# A nanobody against photosystem II extrinsic protein V

The target, photosystem II extrinsic protein V from Cyanothece sp.: AQLDATTRTVALNDQGKNITLSRRQVEDGQRLFNEACASCHAGGITKTNPSLDLSPETLALATPRRDSVAGLVDYMKDPTTYDGEDSIAEIHPSIKSADIYPKMRNLSEQDLTAIAGYILVQPKVQGEKWGGGKIYF

The starting nanobody (VHH): EVQLVESGGGLVQPGGSLRLSCAASGFFFGLFGMSWVRQAPGKGLEWVATIDQDADSIDYVDSVKGRFTISRDNAKKSLYLQMNSLRAEDTAVYYCAKLSDYSNEIDYRGQGTLVTVSS

Structure prediction before any mutation:
Amino acid sequence: AQLDATTRTVALNDQGKNITLSRRQVEDGQRLFNEACASCHAGGITKTNPSLDLSPETLALATPRRDSVAGLVDYMKDPTTYDGEDSIAEIHPSIKSADIYPKMRNLSEQDLTAIAGYILVQPKVQGEKWGGGKIYF
Amino acid sequence: EVQLVESGGGLVQPGGSLRLSCAASGFFFGLFGMSWVRQAPGKGLEWVATIDQDADSIDYVDSVKGRFTISRDNAKKSLYLQMNSLRAEDTAVYYCAKLSDYSNEIDYRGQGTLVTVSS
Repeated sequence: AQLDATTRTVALNDQGKNITLSRRQVEDGQRLFNEACASCHAGGITKTNPSLDLSPETLALATPRRDSVAGLVDYMKDPTTYDGEDSIAEIHPSIKSADIYPKMRNLSEQDLTAIAGYILVQPKVQGEKWGGGKIYF
Repeated sequence: EVQLVESGGGLVQPGGSLRLSCAASGFFFGLFGMSWVRQAPGKGLEWVATIDQDADSIDYVDSVKGRFTISRDNAKKSLYLQMNSLRAEDTAVYYCAKLSDYSNEIDYRGQGTLVTVSS
């Protein structure tokens, strides 16, 4: 599907604000996602824990919510358990743990924002093919 | 909290140059268009220049075209205005301004930096 402005409009935060990503930001996000994230998250899945995929439904039910640019950027800086109670930076790639996850080194906030944007756009482009949902209709 | 801090103003003779800088924090800088606006003594705000988030679309008020250049560095969260061939009528407080996503109206602006062009 074409990346029109409606498709590129995603939640900025959990307070009802949206943002329209540029085409270049979505493209940069794809490249960066493939380089840093896709070994575990290709297609929006989570290979190490398939119940916690990158679908909008899963991201929305996290604490704090992760279905926005702000929520995903916060997660990539300092990831937490799904209930938000504990840091998991020692076992999930992040800026906080970049010393042991080299693919996270040197990712700027602009880079993290692009990755977040790519993740949020994918359900609008791929529908149920993004994440662990039905793929074969 | 959104913060925009301008610097680089000062006193300069006509024909001179200045480079203004704006340090941004408290928001995702690379997602938003930015503008410079100015206020001359005793006057209202005048729009000067706008740059989109990718620096692909840039516009200027006619009175500064060819003399001023707006730019940004998203990695450093910084906005710039290079001002060349300055004239007395460029004397103003210059403000860095963050635009909203949907209306492209000014959301926030800084405290400003004074530019005085005088002999």

Numbering is sequential along each chain and follows no antibody scheme. All structures and outcomes here are predictions, with no binding experiment behind them.

The site on the target combined a short strand, N18 to T20, with nearby loop residues, including L12, K17 and S22. Helices supplied the rest: R24 and Q25, the nonpolar group of V69, A70 and V73, and the polar group of E109, Q110 and T113.

In the nanobody's CDR1, F28 lay against that nonpolar group, the G30 backbone hydrogen-bonded to target Q25, and L31 and F32 covered target I19. In CDR2, D54 and D56 met target R24. CDR3 reached the strand through D101 and Y102, while framework K77 formed a salt bridge with target E109.

Each mutant carried one or more swaps in the nanobody. It was built from the baseline, meaning the best design up to that point, and compared with it.

## The loops around the target's strand

The first mutant combined Q53N, D54H and D101T, and it ranked far lower than the starting design. Binder Q53 had only grazed the target, but D54 had hydrogen-bonded to target S22 and, through its backbone, to R24. Binder D101 had bonded to target T20. The mutant could not be placed reliably, so its contacts are unknown. Removing an acid beside an arginine is a plausible cost, though the swaps cannot be judged separately.

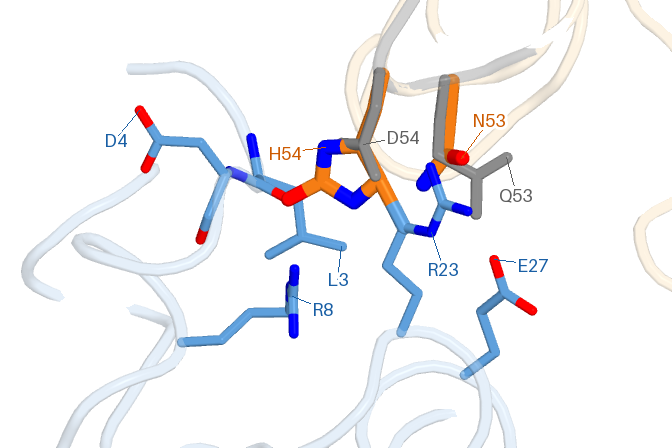
D54H and Q53N, with the old binder laid onto the new pose, old side chains in gray, new ones in orange, and target L3, D4, R8, R23 and E27 in blue. Each close-up shows one of several predicted models, with close polar atoms joined by dashes; the text follows the consensus of the predictions, so the two can differ.

L31Q, F32M and D54Y together gave a large predicted loss. Binder L31 and F32 had shielded the hydrophobic side chain of target I19, with L31 also reaching T113. Glutamine made that cover more polar and methionine made it more flexible, while tyrosine replaced the small acid beside target S22 and R24. No dependable pose emerged to show which mattered most.

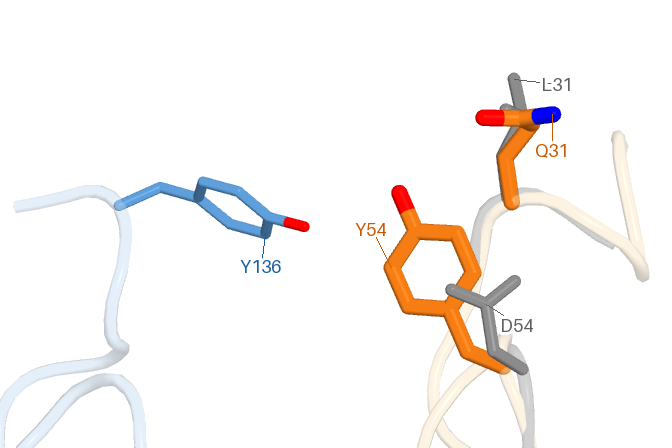
L31Q and D54Y, with the old binder superimposed on the new pose and target Y136 drawn.

F28L, Y102D and D107E left the ranking about level, and the starting design remained the baseline. Binder L28 kept target E109 and found V69, but gave up the phenyl ring's contacts with L12, A70 and V73. Binder D102 lost the tyrosine's packing against target T9 and N18, and neighbouring D101 lost its hydrogen bonds to T20. Meanwhile, the longer acid at binder position 107 formed a salt bridge with target K17. Gains and losses may have cancelled.

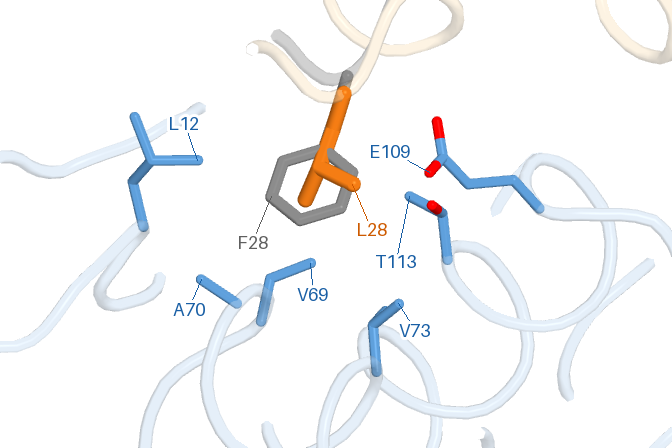
F28L among target L12, V69, A70, V73, E109 and T113.

Y102Q on its own was favored by the calculation and became the baseline. The tyrosine had rested on target T9 and N18, whereas the glutamine made no lasting contact, so the contacts do not explain the gain. A flexible polar side chain may simply suit this edge of the interface better than a large ring.

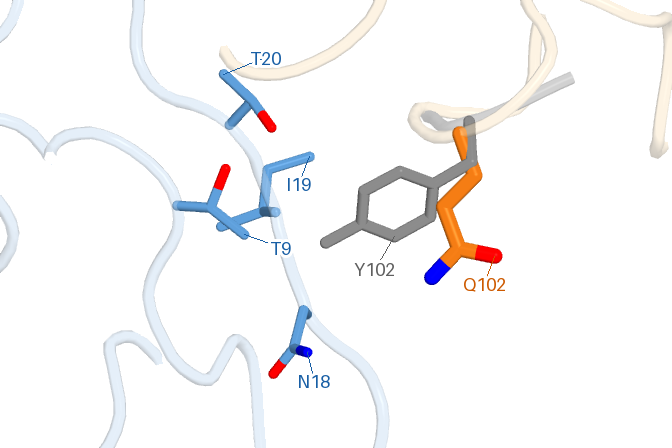
Y102Q beside target T9, N18, I19 and T20.

For F28L, D52N and Q102D, the predicted effect was negative. Of the phenylalanine's target partners, leucine retained only E109. Binder positions 52 and 102 had no persistent contact before or after, but D101 lost its hydrogen bond to the backbone of target T20. Binder K77 packed against target E109 and also came near the target's own K77, a like charge. Thinner packing, the lost bond and repulsion could each have contributed.

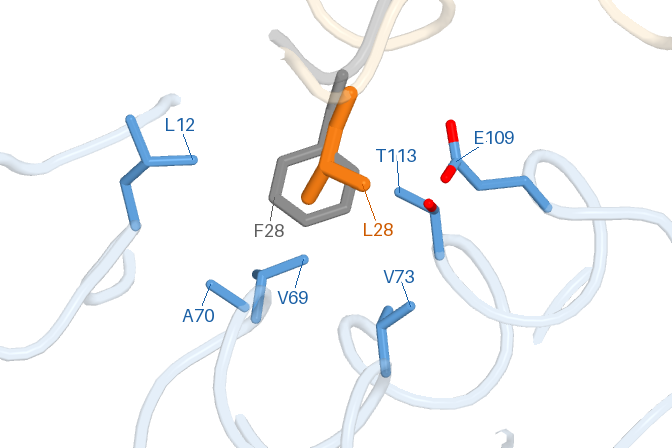
F28L with target L12, V69, A70, V73, E109 and T113 around it.

The mutant carrying D54Y, D56Y and D101N was strongly disfavored. In the baseline, binder D54 had bonded to target S22 and R24, D56 had paired with the charge of R24, and D101 had held target I19 and T20. The swaps neutralized all of these acids and put bulky rings in CDR2. No trustworthy pose remained, so damage around the arginine is only a likely explanation.

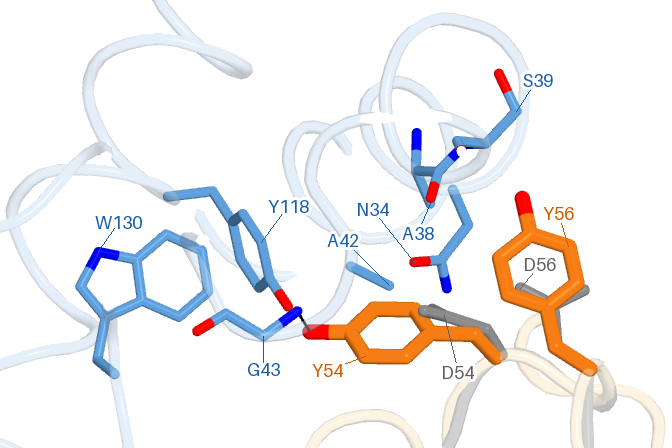
D54Y and D56Y, with the old binder overlaid on the new pose near target N34, A38, S39, Y118 and W130.

F28L, D101E and S103G produced a slight predicted gain, and all were carried forward alongside Y102Q. This time binder L28 lay against target V69, V73 and E109. Binder E101 gave up the aspartate's hydrogen bonds to target T20 and packed against L12 and I19, a contact its extra methylene may have helped. Binder F32 also reached target L12, while position 103 stayed out of steady contact. The interface had traded polar bonds for packing, though this mutant alone could not assign credit.

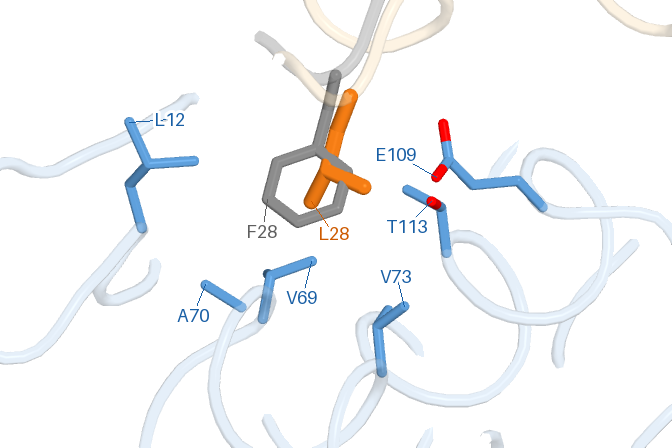
F28L facing target V69, A70 and V73, with L12, E109 and T113 alongside.

## CDR1 and CDR3 near target Q25, K17 and I19

With G30S, Q53K and E101N, the design ranked far lower than the new baseline. The backbone of binder G30 had bonded to target Q25, Q53 had by now found the backbone of target T20, and E101 had lain on L12 and I19. Every CDR was altered at a point of contact, and the resulting placement was too uncertain to interpret.

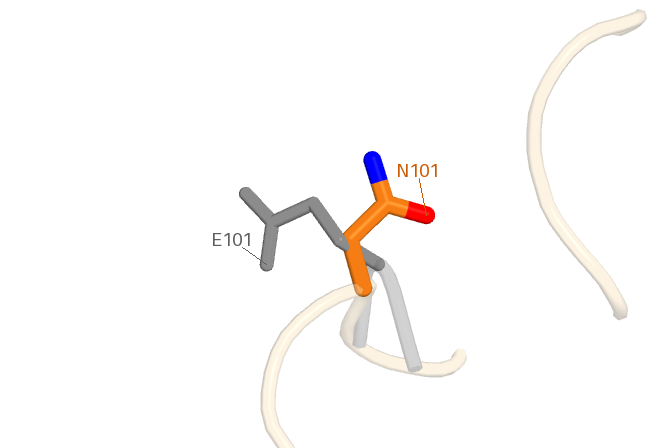
E101N, with the old binder laid onto the new pose and no target residue close enough to draw.

D107E alone made no appreciable difference to the ranking and was not kept. The aspartate had no steady partner, whereas glutamate again bridged to target K17. Binder E101 also touched that lysine, and binder K77 packed against target E109. An exposed salt bridge often earns little because both charges are already well solvated, which may have been the case here.

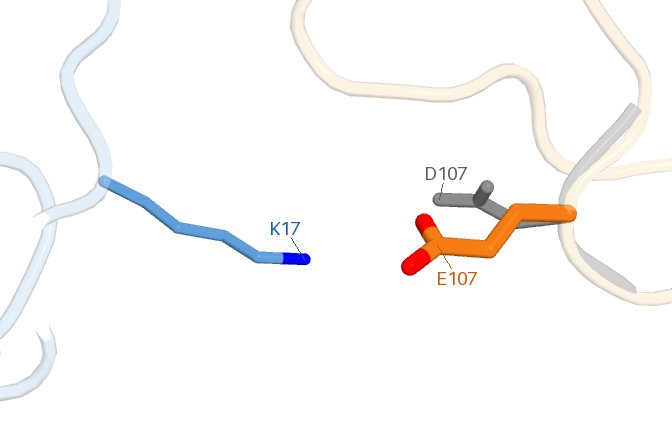
D107E and target K17.

G30F brought a large predicted loss. Glycine had allowed the binder's backbone to approach and bond to target Q25, and with phenylalanine there was no reliable pose. The simplest inference is that a rigid aromatic ring did not fit where CDR1 ran so close to the target's helices.

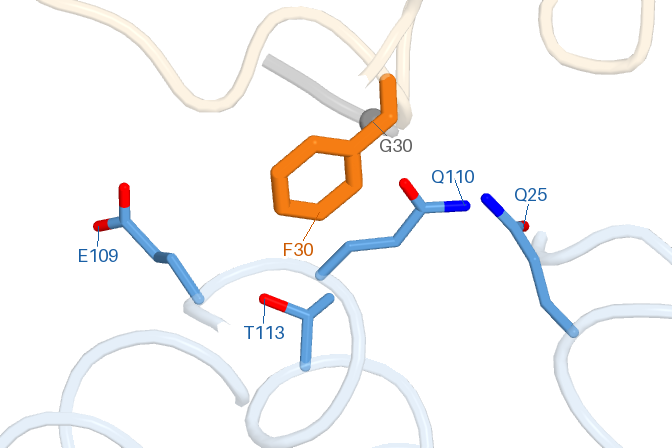
G30F with target Q25, E109, Q110 and T113.

E101N, taken singly, ranked lower. Asparagine kept target I19, touched T20 and bonded to its backbone. Further hydrogen bonds appeared from binder Q102 to target T20 and from binder N74 to target Q110. However, both position 101 and binder F32 let go of target L12. The added bonds apparently did not make up for the lost packing or charge.

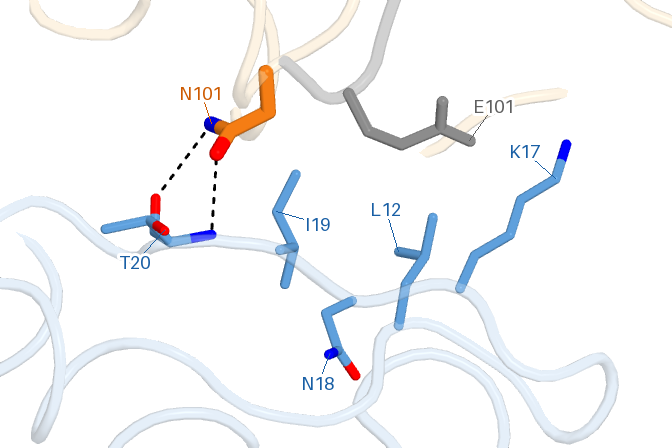
E101N beside target L12 and K17 through T20.

E101D was also expected to hurt. It preserved the charge, but the shorter side chain only brushed target K17, N18 and I19, where glutamate had packed against L12 and I19. New contacts from binder L31 to target V69 and from binder K77 to target E109 did not compensate. This pointed to reach as part of glutamate's advantage.

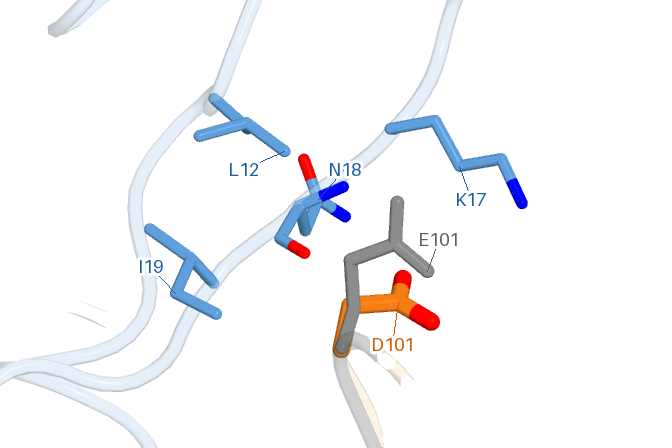
E101D near target L12, K17, N18 and I19.

The calculation disfavored E101Q as well. Glutamine has glutamate's length without its charge, yet it too merely skimmed target K17, N18 and I19. Elsewhere, binder F32 left target L12, binder D54 lost its backbone bond to R24, and binder K77 lost its salt bridge to E109. Taken together, the single swaps suggested that position 101 needed both length and negative charge, perhaps because target K17 lay so near the hydrophobic contact.

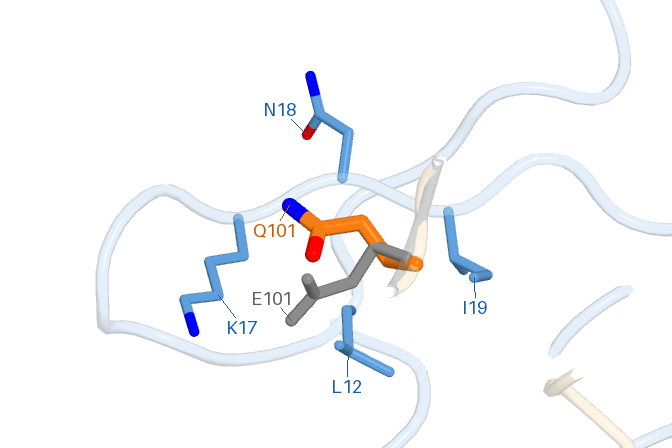
E101Q shown with target L12, K17, N18 and I19.

## The helical faces and their neighbouring loops

The predicted effect of L28Y was neutral, so leucine stayed. Tyrosine kept target E109 and exchanged V69 and V73 for L12, A70 and T113, while binder F32 lost its contact with target L12. This patch seemed able to accommodate either a branched aliphatic side chain or a ring, each using a different part of the surface.

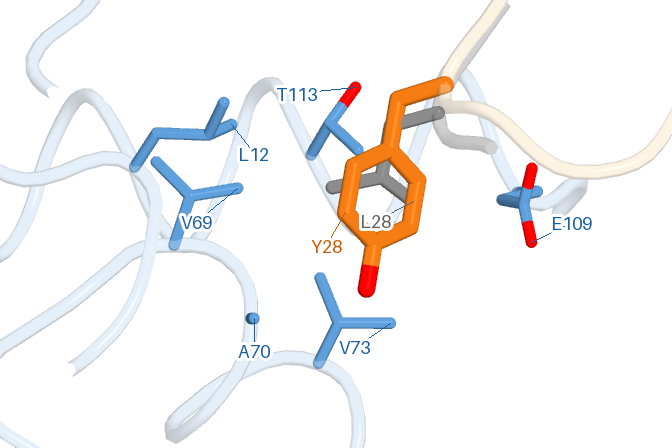
L28Y among target L12, V69, A70, V73, E109 and T113.

D54Y by itself ranked far lower. The aspartate had hydrogen-bonded to target S22, packed against R24 and bonded to that arginine through its backbone. The tyrosine mutant had no credible placement. A small carboxylate suits a serine hydroxyl and a nearby positive charge at the start of a helix, and tyrosine offers neither the size nor the charge. This swap could have sufficed to sink the earlier mutants containing it, although that does not clear their other swaps.

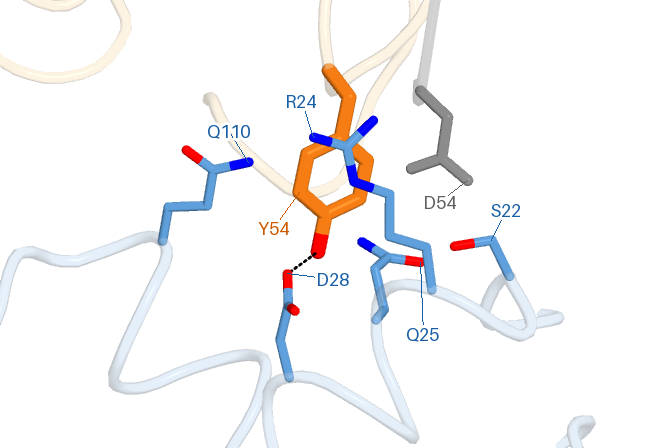
D54Y with target S22, R24, Q25, D28 and Q110.

Q53K gave a predicted loss. Lysine preserved the hydrogen bond to the backbone of target T20 and added packing against S22, and binder E101 touched target K17. Farther off, binder L28 lost target V73 and binder F32 lost target L12. The local contacts do not account for the result. The loosened CDR1 packing might, as might an added positive charge near target R24.

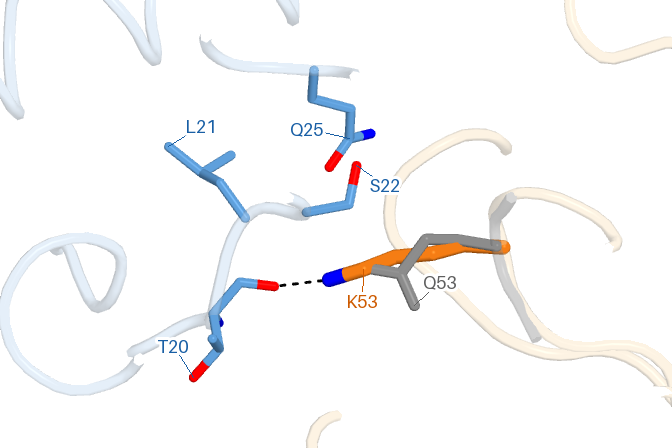
Q53K beside target T20, L21, S22 and Q25.

Combining G30S, Q53K and E101T had a strongly negative predicted effect. The original residues had engaged target Q25, T20, and L12 with I19, respectively, and the mutant could not be positioned with confidence. Q53K had been unfavorable alone, and threonine lacks glutamate's length and charge, so several costs may have accumulated. The serine's share remained unknown.

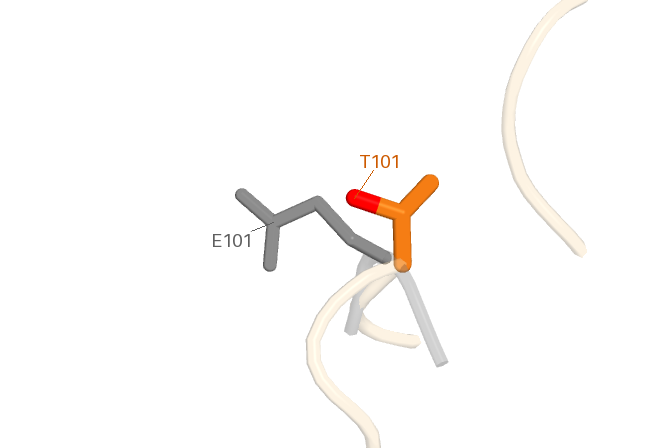
E101T, with the old binder superimposed on the new pose and no target residue within drawing distance.

L28F, E101D and Q102D together ranked lower. Phenylalanine recovered its earlier contacts with target L12, A70, V73 and E109, and binder K77 packed against E109 too. But binder D101 only grazed target N18 and I19, binder F32 lost target L12, and position 102 still had no stable partner. The result resembled that of E101D alone, so it was little evidence against phenylalanine.

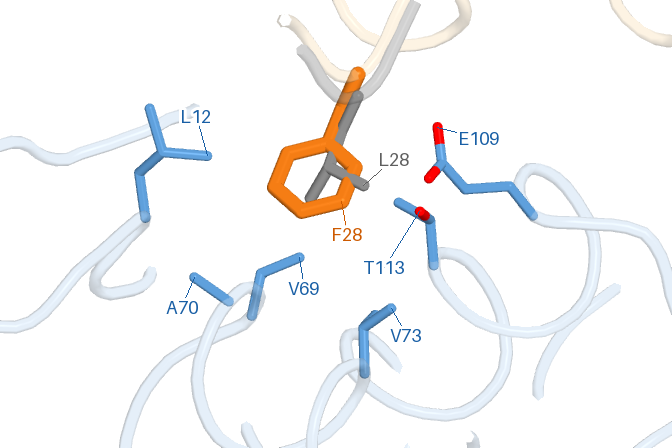
L28F facing target L12, V69, A70, V73, E109 and T113.

G30A ranked higher and was kept. Alanine preserved the backbone hydrogen bond to target Q25 and added packing against target Q110. A methyl group probably filled a space too small for phenylalanine. Alanine also restricts the backbone more than glycine does, which may have steadied the loop.

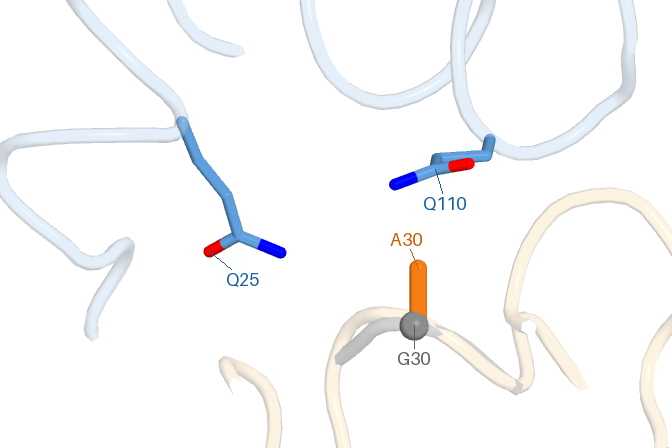
G30A with target Q25 and Q110.

## The whole interface

The best design carried F28L, G30A, D101E, Y102Q and S103G. It ranked far higher than the start, and its interface was predicted with moderate confidence.

Its sequence: EVQLVESGGGLVQPGGSLRLSCAASGFLFALFGMSWVRQAPGKGLEWVATIDQDADSIDYVDSVKGRFTISRDNAKKSLYLQMNSLRAEDTAVYYCAKLSEQGNEIDYRGQGTLVTVSS

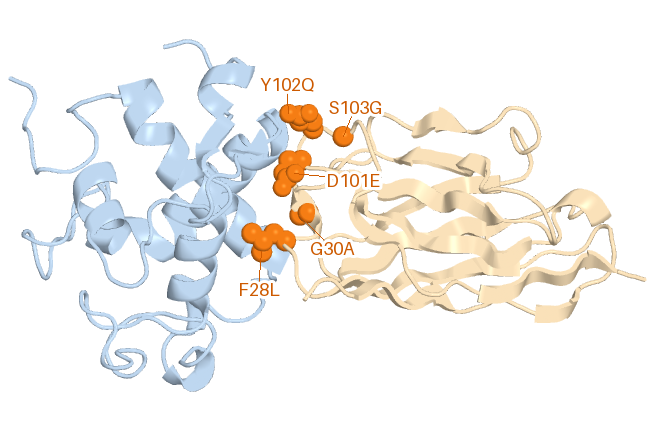
The final complex, with the target in pale blue, the binder in pale orange and side chains that differ from the start as orange spheres.

The predictions favored a binder that covers the target's hydrophobic surface with CDR1. Leucine at binder position 28 lay against target V69, A70, V73 and E109, and tyrosine had done about as well. Binder L31 and F32 covered target I19 and nearby residues, though neither was varied alone. At position 30, beside target Q25 and Q110, alanine was preferred to glycine and phenylalanine was strongly disfavored.

Around that patch, the favored designs matched the target's polar groups. They kept a small acid at binder position 54 for target S22 and R24, and glutamine rather than lysine at 53. They also retained salt bridges from binder D56 to target R24 and from binder K77 to target E109, whose separate worth was not tested. In CDR3, the calculation preferred glutamate at 101, lying against target L12 and I19, and glutamine over tyrosine at 102.

The predictions argue against bulky rings at binder positions 30 and 54, a positive charge at 53, and shortening or neutralizing E101. They also caution against valuing a polar contact for its own sake: a new salt bridge to target K17 left the ranking unchanged, and new hydrogen bonds to target T20 did not offset the loss of that glutamate.